The target is a DUF1330 domain-containing protein from Bacteroidota, or possibly one domain of it.

Target sequence: MDDYIINVGKIEEWQMIKDIPSLDELFQRAKRVLVGGGTVALVREQRDGTSYRFEEFTNLDDFETYKRNVYKYLVE

Starting minibinder sequence: SAGGGRPFTAEEKAEARAAFRKRMAEIRAKVKAQGNLSEAEKFFVLDPANRIAVEIVKRASEGGVTEESKLELFRLLREDVNELLEELLAQ

A model of the two together, with the target as the first chain:
């Protein structure tokens, strides 16, 4: 019953080292969830291990805009 | 690429963090000028800070630094980004 959770701290690390395969895999899984009618949420982990959920996507167009921004840095 | 290189020294990490904090002051000023931000907008404002952190790590790693040490430095800089986020959310 859980939403698909994207830890943005991990996204940032994959952007830093240009781990494109990990990014591709994560975004493909998230897209499957959205196409299936689920929700994709962005979280940031705090130091105490708890997660703060600050954004949700339920449609593909908004999520593709986020994905484009994530990948923009890798190609620039 | 993975494999080769050396870790950052403590001095190199401290210098990179000082440079990052100088750039973060500029970001903080921009955020304050924008006014009423939603919680989502506050999180997306951090994208420029993360791009600057990446730039600083890349510049500091000229001469061959391990990927593990690059991630270690990036995580150190991210502590300052997280501090800004906590400040924004407290408003």

All structures and binding effects described here are computed, and none has been tested by experiment.

Problem: What does L85F, in the binder's third helix, do to binding?

Solution: Computed binding stays about the same. Leu85 only grazes the target's Arg44, while the larger phenylalanine rests against both Arg44 and Tyr52. However, the binder's Phe43 loses touch with Tyr52, so one contact may simply replace another. The starting design remains the running best.

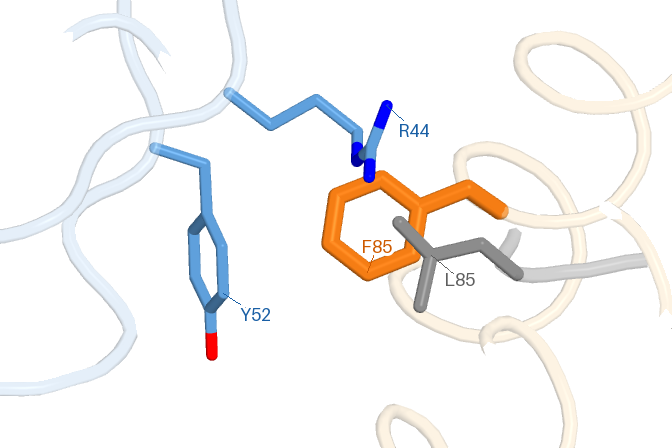
L85F beside target Arg44 and Tyr52, with the old side chain in gray, the new one in orange and target residues in blue. Throughout, dashed lines are the polar contacts of just the one model drawn; the description keeps to bonds found in a majority of the models.

Problem: How does the binder fare with R78N, also in the third helix?

Solution: The variant is expected to be a weaker binder. Arg78 forms salt bridges with the target's Glu12 and Glu13 and a hydrogen bond to the backbone of its Gly9. Short, neutral asparagine probably cannot replace these, though its contacts are unknown because the variant cannot be placed reliably. Arg78 stays.

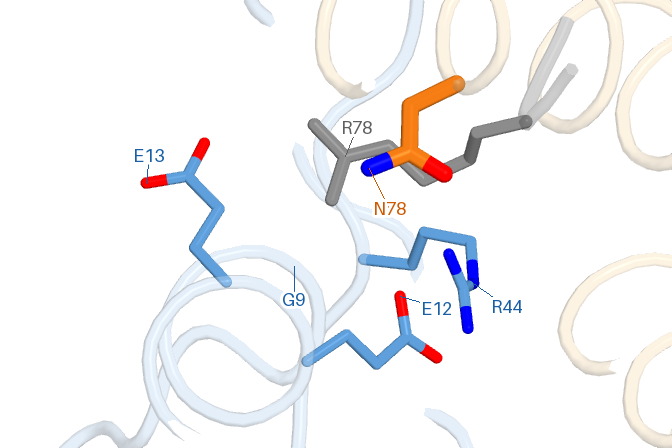
R78N with target Gly9, Glu12, Glu13 and Arg44.

Problem: What happens with F43H, which swaps one ring for another in the second helix?

Solution: There is little change in computed binding. Phe43 lies against the target's Arg44, Tyr52 and Phe54. The smaller, more polar histidine keeps only Tyr52, and the binder's Asn50 loses its hydrogen bond to target Glu12. Why these losses cost so little is unclear. The mutation is not kept.

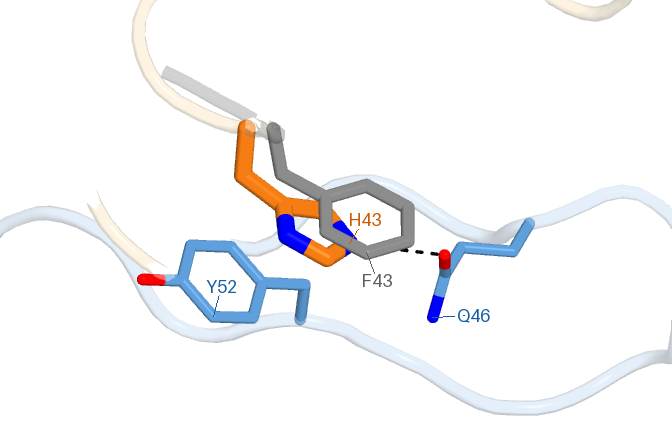
F43H near target Gln46 and Tyr52, with the old binder laid onto the new pose.

Problem: What is the effect of putting a charge in the third helix with L71R?

Solution: Computed binding goes down sharply. Leu71 nestles against Glu13, Met16 and Ile17 on a target helix. The variant has no dependable bound structure, but a likely explanation is that a long, charged side chain suits the greasy methionine and isoleucine poorly, even with a glutamate nearby. Leu71 stays.

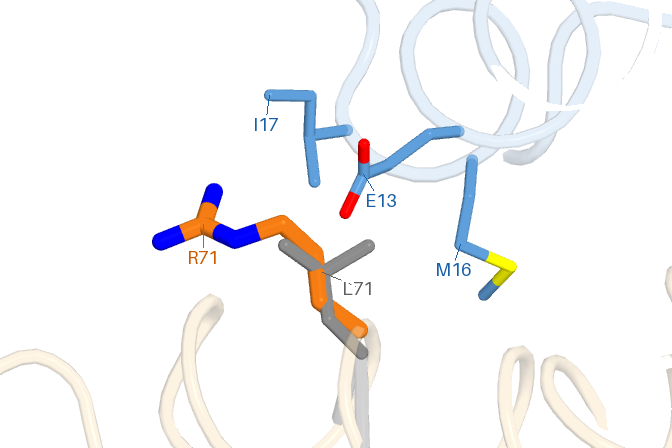
L71R with target Glu13, Met16 and Ile17.

Problem: One helical turn along, what does F74W do?

Solution: This variant is expected to be a much weaker binder. Phe74 sits against the target's Glu12, Glu13 and Met16. Tryptophan is aromatic too, but its double ring may be too bulky here. That is an inference, as the modelling leaves the variant's position uncertain. Phe74 stays.

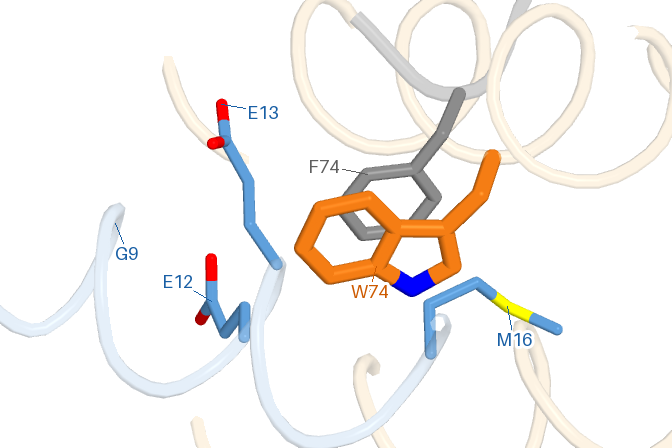
F74W with target Gly9, Glu12, Glu13 and Met16.

Problem: How does F44L, in the second helix, compare with the running best?

Solution: Computed binding is essentially unchanged. Phe44 touches Glu55 on a target strand, whereas leucine makes no lasting contact. Elsewhere, the binder's Glu39 settles against target Tyr52 as its Leu89 lets go of that residue. The ring at position 44 seems dispensable in this design, but replacing it gains nothing, so it remains.

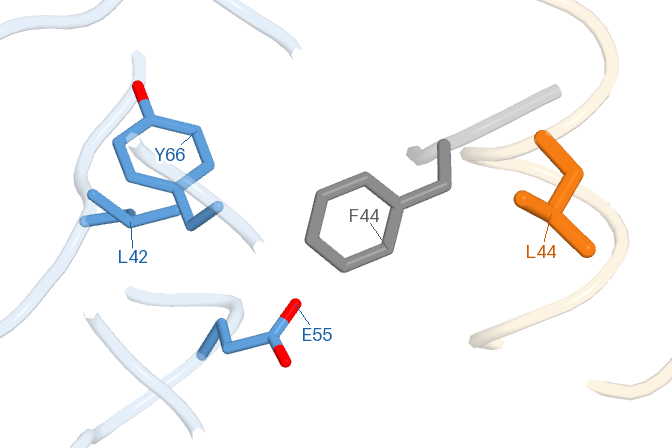
F44L with target Leu42, Glu55 and Tyr66.

Problem: What about a flexible side chain at binder position 74, with F74M?

Solution: Computed binding goes down steeply, again with no trustworthy bound structure. Methionine is hydrophobic but lacks the flat face that phenylalanine offers the target's Glu12, Glu13 and Met16. Together with the tryptophan result, this suggests that the site needs a particular size and shape. Phe74 stays.

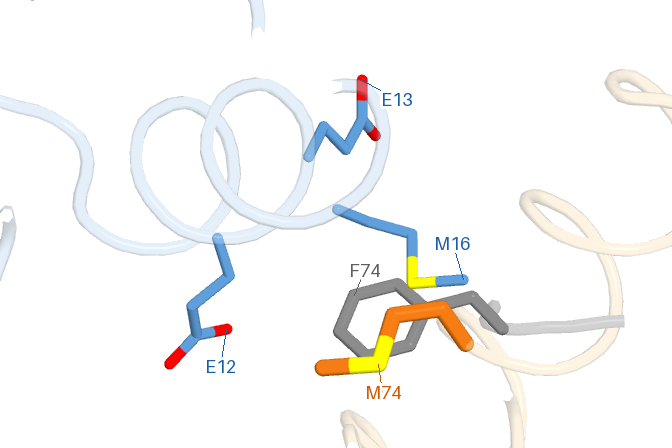
F74M with target Glu12, Glu13 and Met16.

Problem: What follows from N50V, a polar-to-nonpolar swap in the second helix?

Solution: The variant is expected to be a much stronger binder. Asn50 hydrogen-bonds to the target's Glu12, and valine leans against that residue instead. The binder's Asn82 also reaches target Gln46, while its Glu39 loses a hydrogen bond to target Tyr52. An exposed hydrogen bond competes with water, so a snug nonpolar contact may be worth more. The N50V variant becomes the running best.

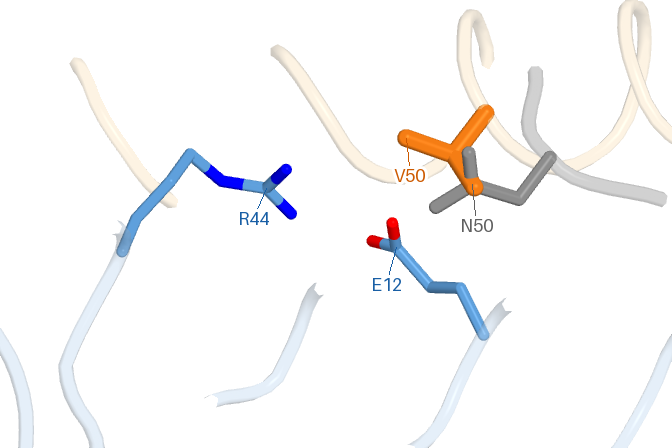
N50V with target Glu12 and Arg44.

Problem: With Val50 in place, what does reversing the neighboring charge with R51E do?

Solution: Computed binding goes down a long way. In the running best, Arg51 lies against the target's Tyr73 and hydrogen-bonds to it. The shorter, negative glutamate holds no stable contact with the target, and losing Tyr73 plausibly explains the drop. Arg51 is retained.

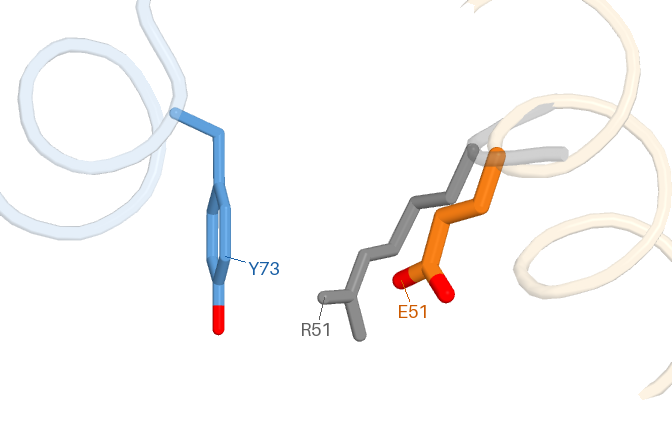
R51E beside target Tyr73.

Problem: How does a charge reversal in the third helix, E67K, turn out?

Solution: It makes little difference to computed binding. Both glutamate and lysine touch the target's Ile17. That contact presumably uses the hydrocarbon stretch of either side chain, leaving the charge at the tip unimportant. The running best keeps Glu67.

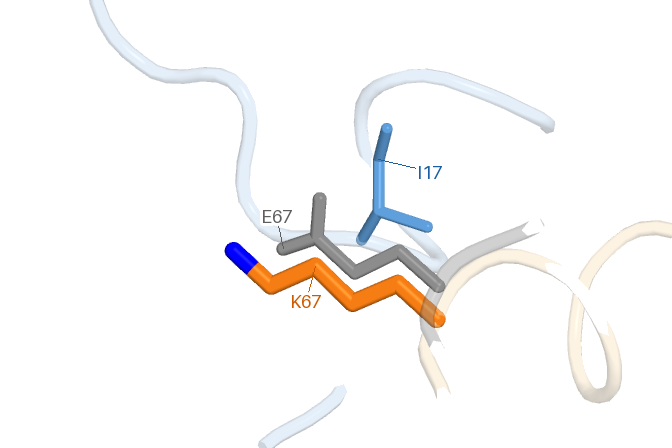
E67K beside target Ile17.

Problem: What does F43L do when leucine takes the place of the ring?

Solution: The result is expected to be a weaker binder. Leucine touches the target's Tyr52 and Phe54, just as Phe43 does in the running best. The binder's Glu39 regains its hydrogen bond and contact with Tyr52, while its Asn82 loses target Gln46. These shifts do not clearly explain the decline, but a flat ring may fit the aromatic patch better. Phe43 stays.

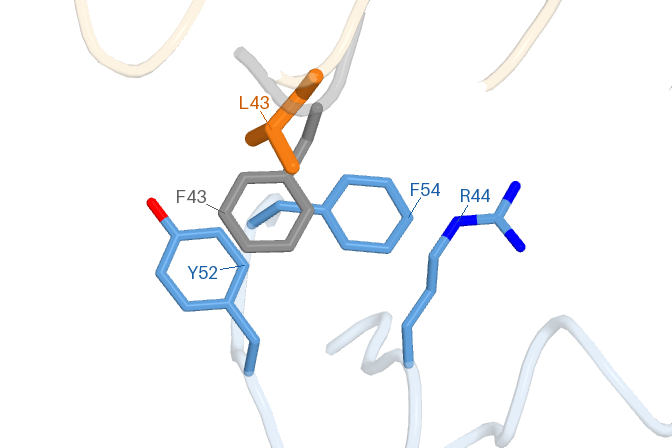
F43L with target Arg44, Tyr52 and Phe54.

Problem: What is the outcome of E79K, in the third helix?

Solution: Computed binding goes down heavily. Glu79 forms a salt bridge with Arg47 in a target loop. Lysine, which shares the arginine's charge, finds no lasting partner. The binder's Glu86 picks up Arg47, but its Asn82 and Leu85 lose target Gln46 and Arg44, respectively. The replacement bridge apparently cannot make up for these losses, and Glu79 stays.

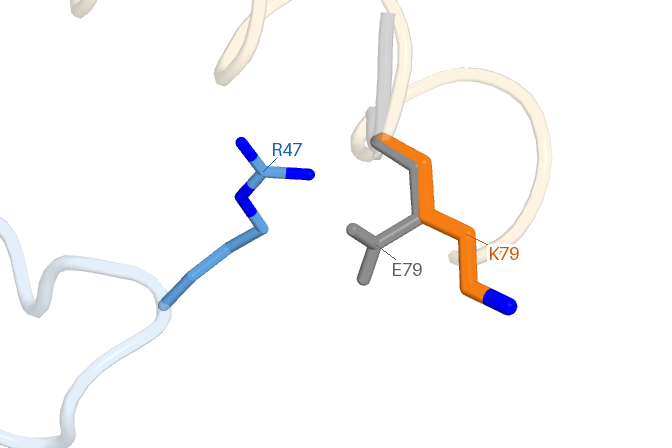
E79K beside target Arg47.

Problem: How does F74W behave now that the binder carries Val50?

Solution: Once more, the variant is expected to be a far weaker binder. This time its contacts can be read: tryptophan touches the target's Glu12 and Met16 but misses Glu13. The binder's Val50 and Arg78 both lose their hold on Glu12, consistent with a bulky ring disturbing its neighbors. Binder Arg75 moves away from the like-charged target Lys10, but that does not rescue the variant. Phe74 stays.

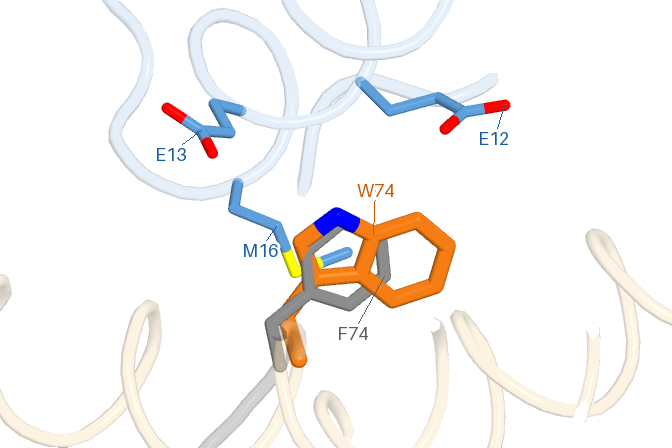
F74W with target Glu12, Glu13 and Met16.

Problem: What comes of V54R, which lengthens a side chain in the second helix?

Solution: Computed binding goes up. Val54 touches only the target's Met16. Arginine keeps that contact and extends to target Gln15, lying against it and forming a hydrogen bond. Its hydrocarbon stem probably does the valine's job while the tip adds a polar partner. Elsewhere, binder Phe44 picks up target Glu55, and binder Arg78 no longer rests against target Gly9. The running best is now N50V/V54R.

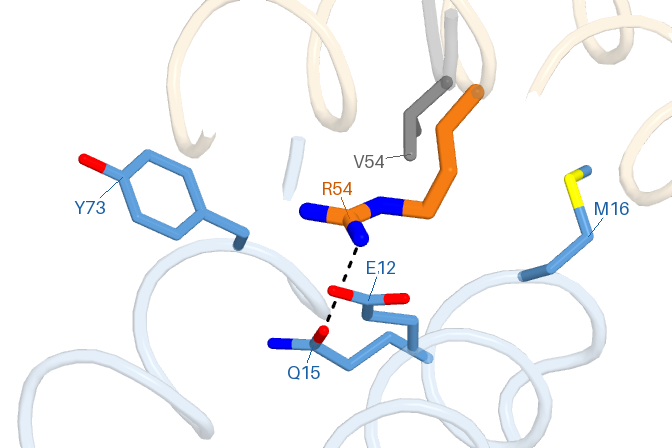
V54R with target Glu12, Gln15, Met16 and Tyr73.

Problem: What does L89I do near the end of the third helix?

Solution: This variant is expected to be a weaker binder. Leucine and isoleucine both touch the target's Tyr52, although the binder's Phe44 loses target Glu55. The contacts offer little explanation. Isoleucine branches closer to the backbone and may sit less comfortably in the helix. Leu89 stays.

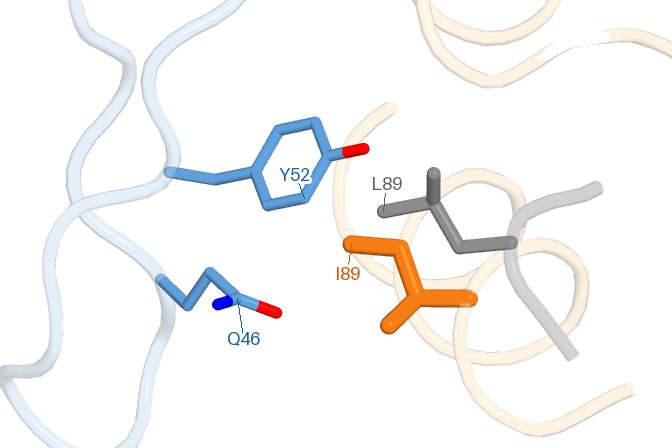
L89I with target Gln46 and Tyr52.

Problem: What does E67K do on the N50V/V54R background?

Solution: Computed binding holds level, with either side chain touching the target's Ile17. The binder's Phe44 loses target Glu55 here too, which suggests that this loss alone does not account for the L89I result. The mutation is not carried forward.

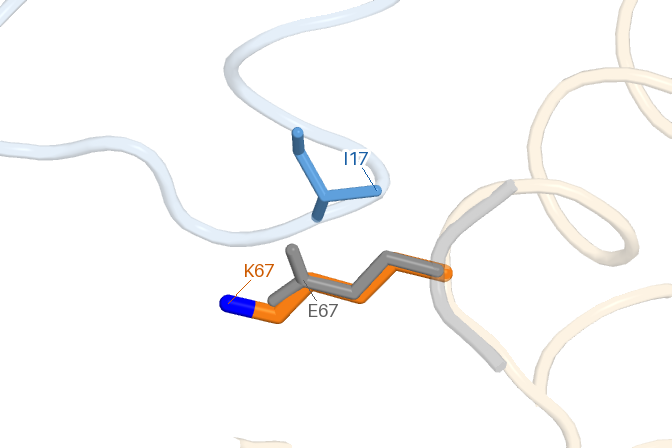
E67K next to target Ile17.

Problem: How does E39P affect the binder's second helix and its contacts?

Solution: Computed binding goes down. Glu39 has no persistent target contact in the running best, and proline merely brushes the target's Tyr52, so no lost contact explains the result. Proline restricts the backbone and lacks an amide hydrogen, which might alter this part of the helix. Glu39 stays.

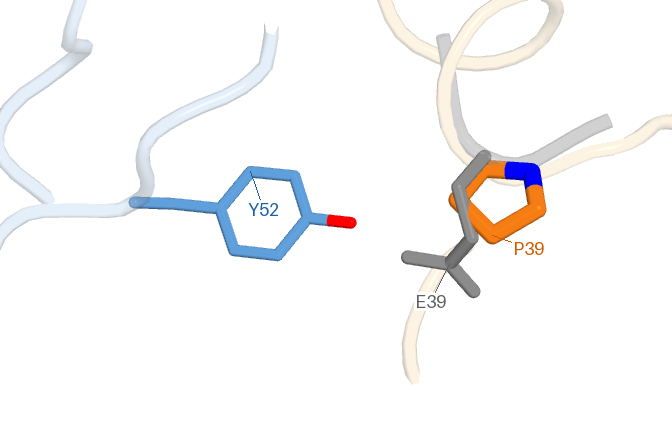
E39P beside target Tyr52.

Problem: What happens when R51H puts a ring at binder position 51?

Solution: The variant is expected to be a stronger binder. Arg51 now touches the target's Tyr73 without a hydrogen bond, and histidine preserves the contact. The binder's Phe44 gains target Tyr66, while its Asp47 comes close to the like-charged target Glu12. Given the glutamate result, contact with Tyr73 seems to matter, and a compact ring may provide it better than a flexible arginine. N50V/V54R/R51H becomes the running best.

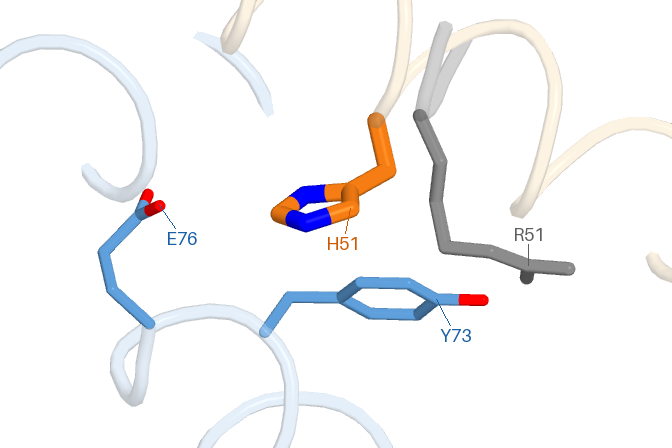
R51H with target Tyr73 and Glu76.

Problem: What is the effect of a polar amide at binder position 43, with F43Q?

Solution: Computed binding goes down sharply. Phe43 lies against the target's Arg44, Tyr52 and Phe54, while the glutamine variant cannot be positioned with confidence. Histidine was tolerated and leucine was not, albeit on earlier designs, so the position appears to favor an aromatic ring. Phe43 stays.

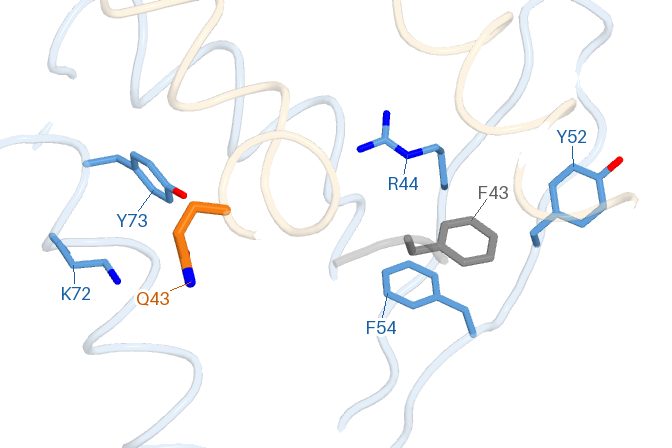
F43Q with target Arg44, Tyr52, Phe54, Lys72 and Tyr73, with the variant laid onto the earlier design's pose.

The best design overall carries N50V/R51H/V54R. It has a confidently modelled interface and is expected to be a much stronger binder than the starting design.

Final sequence: SAGGGRPFTAEEKAEARAAFRKRMAEIRAKVKAQGNLSEAEKFFVLDPAVHIAREIVKRASEGGVTEESKLELFRLLREDVNELLEELLAQ

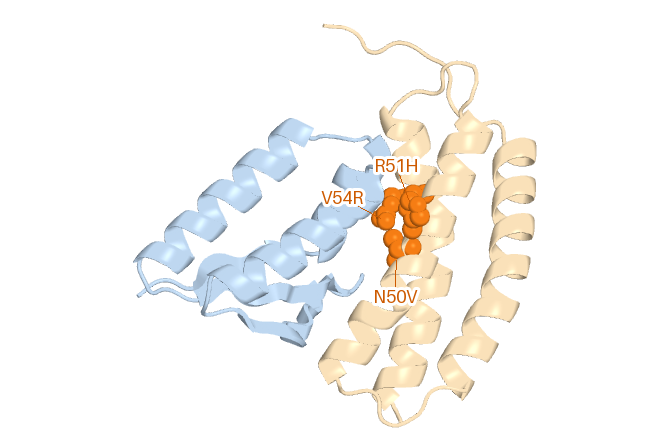
The final complex, with the target in pale blue, the binder in pale orange and the side chains that differ from the start as orange spheres.

The predictions favor a binder that covers the target helix from Glu12 to Ile17 with well-fitted nonpolar side chains: leucine at binder position 71, phenylalanine at 74 and valine at 50. Arginine at 54 adds target Gln15 while keeping Met16. They also favor rings against the target's aromatic residues, with binder Phe43 on Tyr52 and Phe54, and binder His51 on Tyr73.

Complementary charges complete the modelled interface. The binder's Arg75 and Arg78 meet target Glu13, with Arg78 also holding Glu12 and the Gly9 backbone, and the binder's Glu79 pairs with target Arg47. Binder position 67 accepts either charge, and positions 44 and 85 tolerated the swaps tried on the starting design.

The changes to avoid, according to these predictions, are arginine at binder position 71, a bulkier or more flexible residue at 74, loss of the ring at 43, glutamate at 51, and removal or reversal of the charges at 78 and 79. Proline at 39 and isoleucine at 89 are also disfavored, even though neither position is a steady contact in the final model.